The starting design was a 65-residue minibinder directed at the cytotoxic translational repressor of a toxin-antitoxin stability system from a Verrucomicrobiota bacterium. All structures and outcomes described here were computed, and none was tested experimentally.

Target sequence: MLQIIFSPVSAKELAAMPRAVQLELLDGFQVLPSDFEKADEKYGVLTRGGKTIYRYRVKDYRIYFEKRDDIINVLCVLNKNTFKDFLYRSKWPMSEDQLLQENPKFWQLLENR

Starting design: MIIDDIKIEGDTVEVKLDNKPPKVVERVERTGNFIAFRVEDEDGNTYLLFIKISGGNIIRVFFLQ

The binder's last strand paired with the target's first, Val61 and Phe63 forming backbone hydrogen bonds along target Leu2, Ile4 and Phe6. Binder Phe34, Phe50 and Phe62 covered a hydrophobic helical surface around target Leu23 and Leu26. At its edges, binder Glu29 and Lys52 formed salt bridges with target Arg19 and Asp27, respectively.

## Variant 1: F34L

Binder Phe34 rested against target Leu23, Leu26 and Asp27. With F34L, predicted affinity fell. Leucine no longer reached Leu23, suggesting that this surface needs the breadth of a ring.

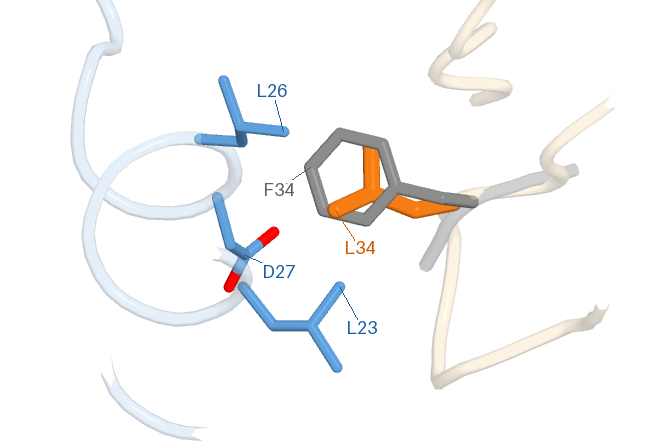
F34L beside target Leu23, Leu26 and Asp27, with the old side chain gray, the new one orange and target residues blue. Throughout, dashed lines are the polar contacts of just the one model drawn; the text counts only contacts that most of the models share.

## Variant 2: F50N and Q65I

Binder Phe50 covered target Leu23 and Leu26, while Gln65 grazed Pro8 and Ala11. The double variant scored far below the parent sequence and could not be placed reliably. Putting polar asparagine against the leucines was a plausible cause, although neither substitution was tested alone.

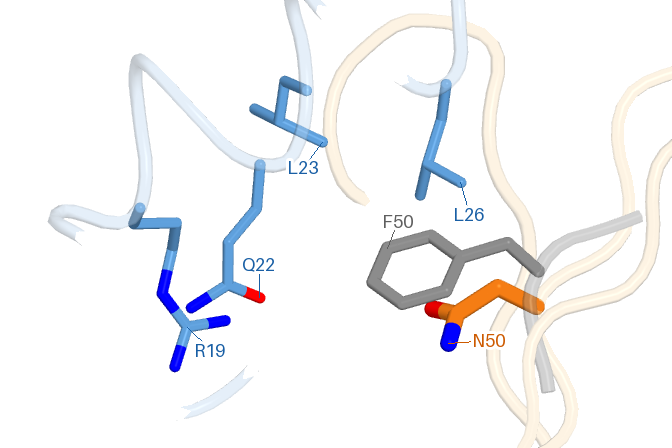
F50N with target Arg19, Gln22, Leu23 and Leu26.

## Variant 3: F34Y

F34Y added a hydroxyl to the binder ring lying over target Leu23, Leu26 and Asp27. The variant was a poorer predicted binder, with an uncertain position on the target. The hydroxyl may have been hard to accommodate, but no dependable contacts were available to confirm this.

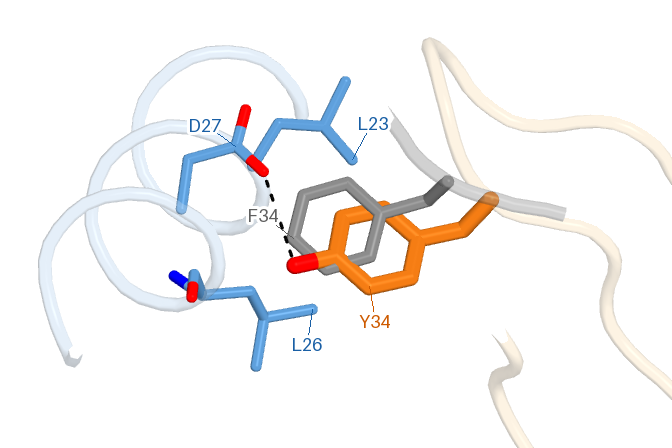
F34Y near target Leu23, Leu26 and Asp27.

## Variant 4: L64F

Binder Leu64 contacted target Phe6 and Leu14. L64F left predicted affinity essentially unchanged, and the starting design remained the parent. The ring also reached target Ala11 and Leu26, but binder Thr31 lost Leu23, perhaps offsetting the gain.

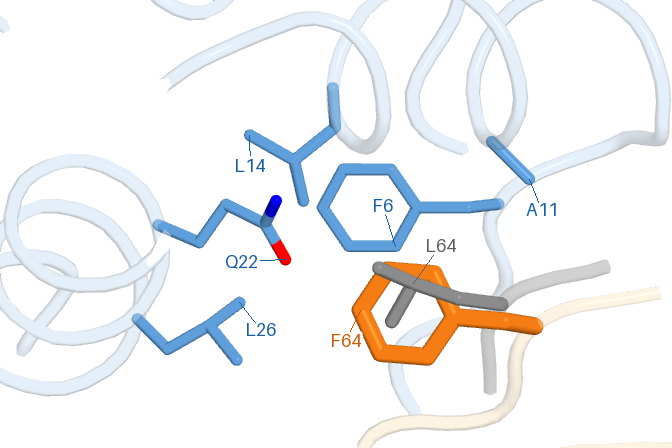
L64F among target Phe6, Ala11, Leu14, Gln22 and Leu26.

## Variant 5: L48E and K52R

Binder Leu48 had no persistent target contact, while Lys52 engaged both the carboxylate and backbone of target Asp27. Predicted affinity rose, and this variant became the parent sequence. Glu48 formed a salt bridge with target Arg19, whereas Arg52 kept the Asp27 bridge without the backbone hydrogen bond. The added charge pair probably helped, though it was not isolated.

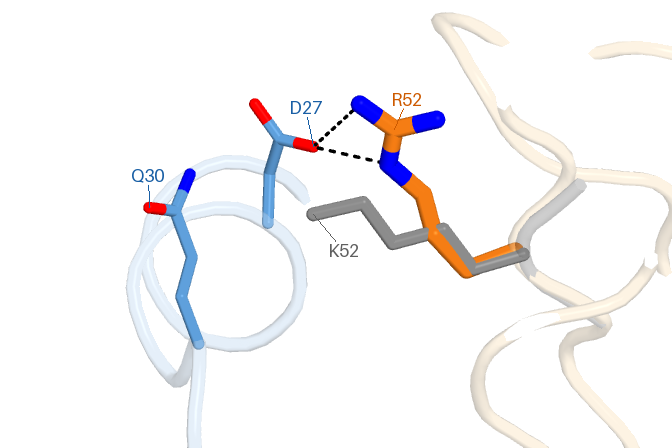
K52R beside target Asp27 and Gln30.

## Variant 6: E48W

E48W replaced the binder glutamate paired with target Arg19 and was computed to be strongly unfavorable. Tryptophan only brushed the arginine, and binder Phe50 lost its contact with that residue. Both the missing charge and the added bulk may have contributed.

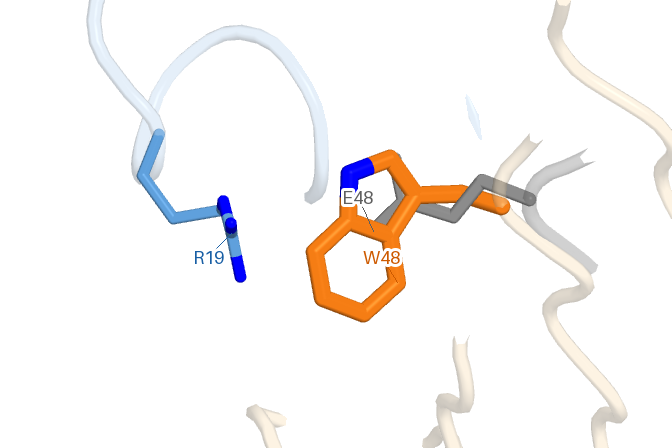
E48W next to target Arg19.

## Variant 7: E29Y and N33T

In this parent, binder Glu29 and Asn33 made only marginal contact with target Arg19 and Asp27, respectively. Together, the substitutions scored below the parent. Tyr29 hydrogen-bonded to Arg19 and Thr33 to Asp27, while binder Leu64 lost target Ala11. Removing a negative charge near the arginine may have outweighed the new bonds.

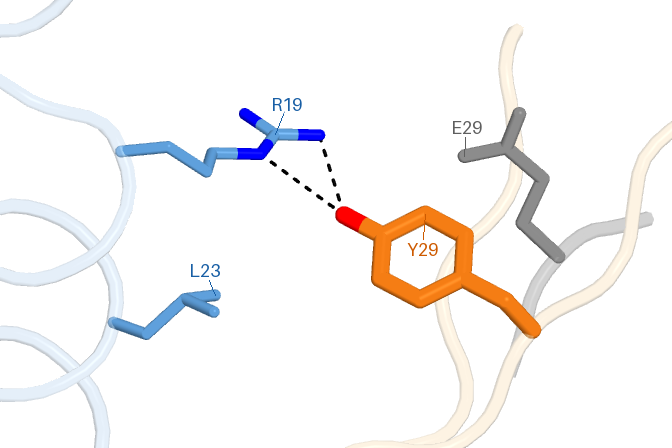
E29Y with target Arg19 and Leu23.

## Variant 8: A36E

Binder Ala36 lay at the fringe of target Arg19. A36E was computed to be roughly neutral and was not retained. Glu36 did form a salt bridge, but with Glu29 and Glu48 already nearby, another carboxylate may have been redundant.

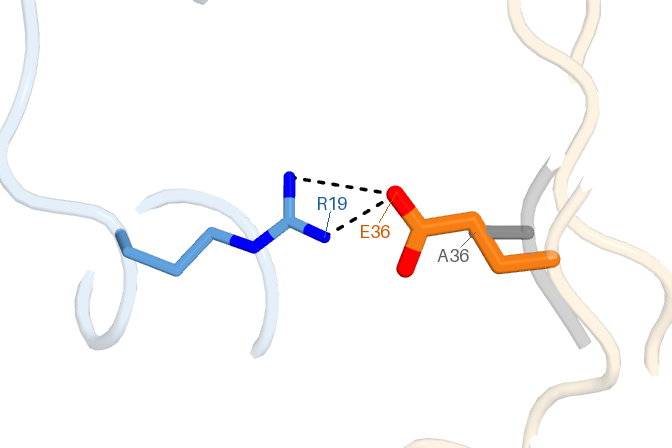
A36E beside target Arg19.

## Variant 9: L64F

L64F was tested on the parent carrying Glu48 and Arg52, where binder Leu64 touched target Phe6, Ala11 and Leu14. Predicted affinity fell. Phenylalanine kept those contacts and added Leu26, so the contacts did not explain the decline. In neither background did the larger side chain help.

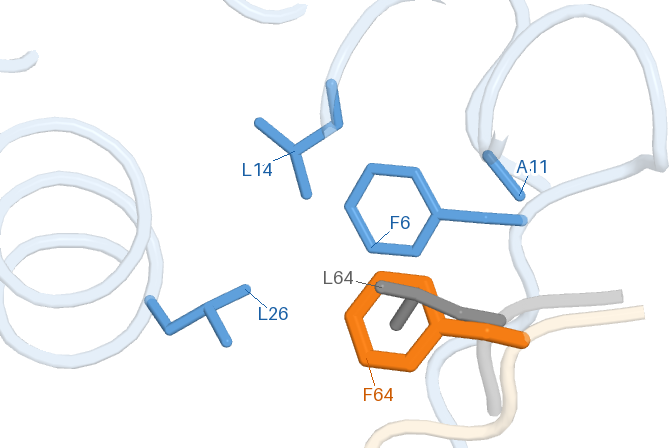
L64F among target Phe6, Ala11, Leu14 and Leu26.

## Variant 10: I2Y and R52K

Binder Ile2 leaned on target Ile71, and Arg52 paired with Asp27. This variant was a better predicted binder and became the parent. Tyr2 stayed against Ile71, while the restored Lys52 kept the salt bridge and regained the hydrogen bond to the Asp27 backbone. Either the broader ring or that bond could have been responsible.

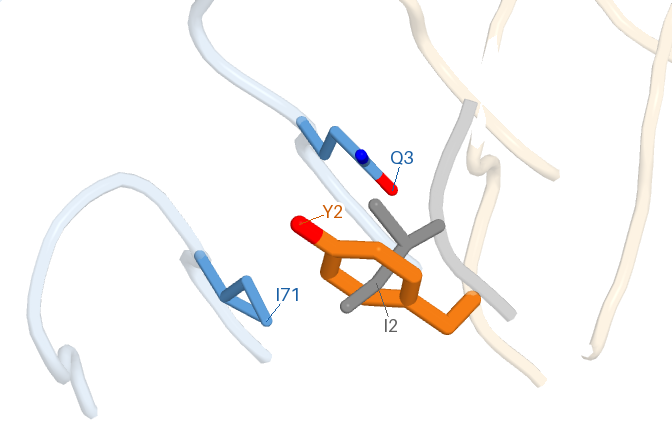
I2Y near target Gln3 and Ile71.

## Variant 11: F63L

Binder Phe63 made backbone hydrogen bonds with target Ile4 and Phe6 and lay against Ile5. F63L scored above the parent and was carried forward. Leucine preserved these interactions, and binder Gln65 gained a hydrogen bond to the backbone of target Phe6. The smaller side chain may have let the strand's end settle more closely.

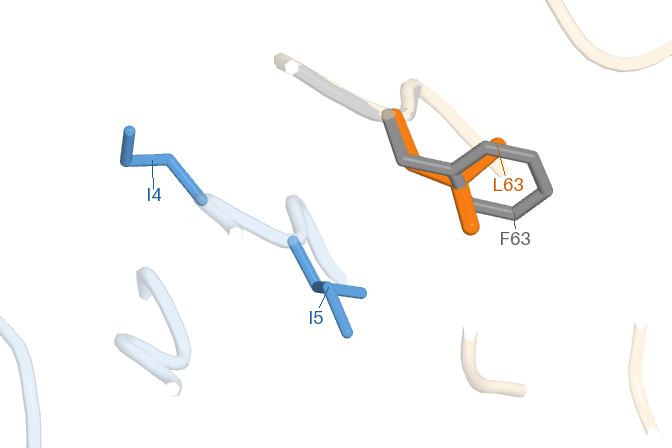
F63L alongside target Ile4 and Ile5.

## Variant 12: E29D

E29D shortened a binder side chain that, in this parent, formed a salt bridge with target Arg19. The substitution was computed to be unfavorable. Aspartate held no lasting target contact, and binder Tyr2 lost target Ile5. The shorter acid probably reached the arginine less comfortably.

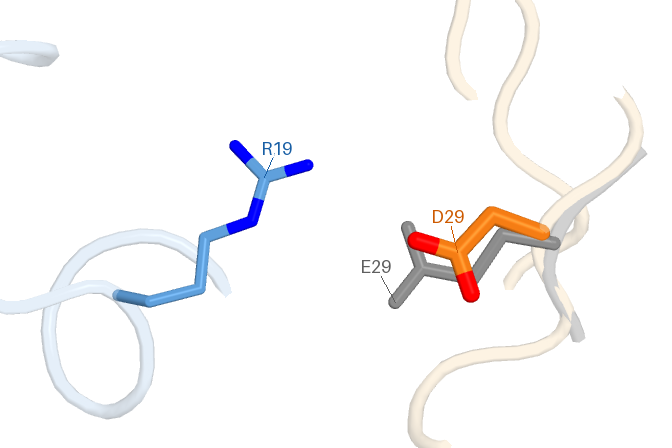
E29D next to target Arg19.

## Variant 13: I51V and Q65L

Binder Ile51 had no regular target contact, whereas Gln65 hydrogen-bonded to the backbone of target Phe6 and touched Pro8. The variant scored about level with the parent and was not kept. Val51 stayed clear of the target. Leu65 retained the main-chain pairing and Pro8 contact, exchanging glutamine's additional hydrogen bond for packing against Ile5, possibly an even trade.

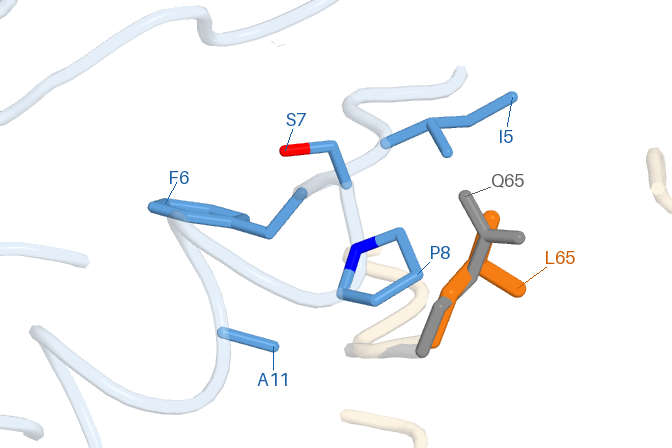
Q65L with target Ile5, Phe6, Ser7, Pro8 and Ala11.

## Variant 14: T46I and Q65L

Here the replacement of binder Gln65, beside target Phe6 and Pro8, accompanied that of Thr46, which had no consistent target contact. Predicted affinity fell. Leu65 behaved as before and Ile46 found no partner, but binder Phe34 lost target Leu23 and Leu63 lost Ile5. An indirect disturbance of packing was a possible cause.

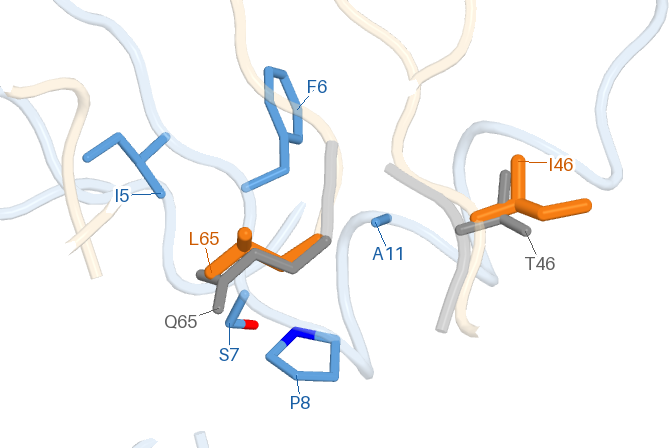
Q65L and T46I, with target Ile5, Phe6, Ser7, Pro8 and Ala11.

## Variant 15: E29D and V61L

Binder Glu29 paired with target Arg19, while Val61 touched Met1 and bonded to the backbones of Leu2 and Ile4. The combination was a much poorer predicted binder. Asp29 lacked the salt bridge, and both Leu61 and binder Ile59 lost their backbone bonds to target Leu2. Since E29D alone cost less, leucine probably added to the penalty by loosening the strand pairing, which β-branched valine tends to favor.

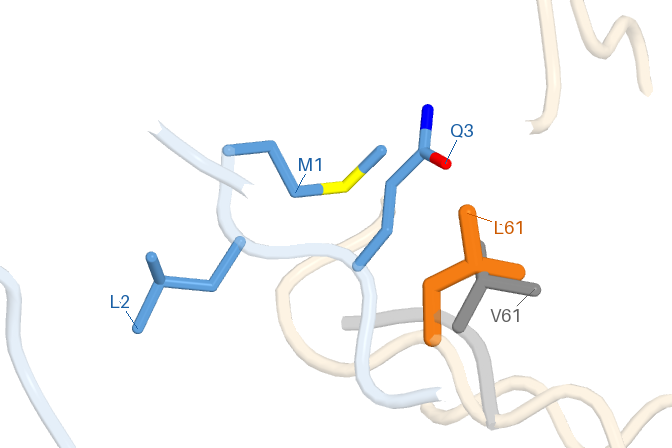
V61L beside target Met1, Leu2 and Gln3.

## Variant 16: E29D and Q65L

These substitutions replaced binder Glu29, the partner of target Arg19, and Gln65, which contacted Phe6 and Pro8. The variant scored far below the parent. Leu65 again traded a hydrogen bond for target Ile5, which binder Leu63 no longer touched. Asp29 did bridge to Arg19 this time, so a missing salt bridge could not account for every aspartate result, and the size of this decline remained unexplained.

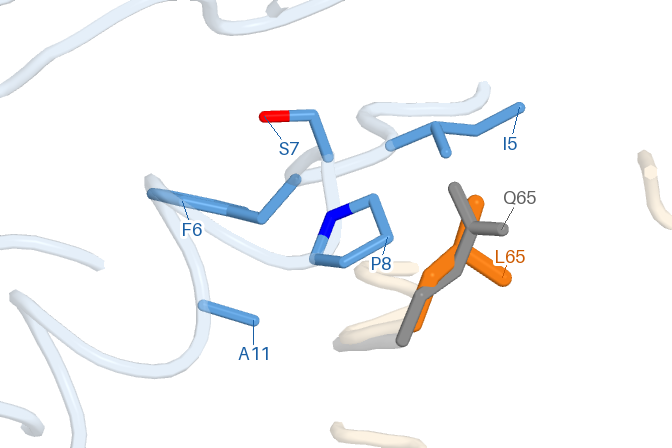
Q65L near target Ile5, Phe6, Ser7, Pro8 and Ala11.

## The final design and the target's preferences

Variant 11 was the best design overall, carrying I2Y, L48E and F63L. It was a far better predicted binder than the starting design, with a confidently modelled interface.

Final design: MYIDDIKIEGDTVEVKLDNKPPKVVERVERTGNFIAFRVEDEDGNTYELFIKISGGNIIRVFLLQ

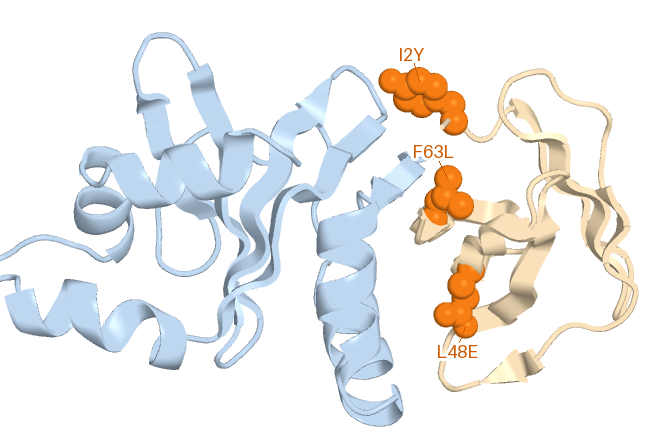
The final complex, with the target pale blue, the binder pale orange and side chains differing from the start as orange spheres.

The predictions favored continuous pairing of binder residues 59 to 65 with target Leu2 through Phe6, with valine at 61 and leucine rather than phenylalanine at 63 and 64. Over target Leu23 and Leu26, they favored phenylalanine at binder position 34 and, less directly, at 50. Target Arg19 was best served by glutamates at 29 and 48, with no clear gain from another at 36. Lys52 against target Asp27 and Tyr2 against Ile71 were favored together, though their contributions were not separated.

The predictions argued against shrinking the rings over the leucine patch or making them more polar, shortening Glu29, and replacing Glu48 with a bulky neutral residue. No variant that replaced Gln65 with a hydrophobic residue improved predicted affinity.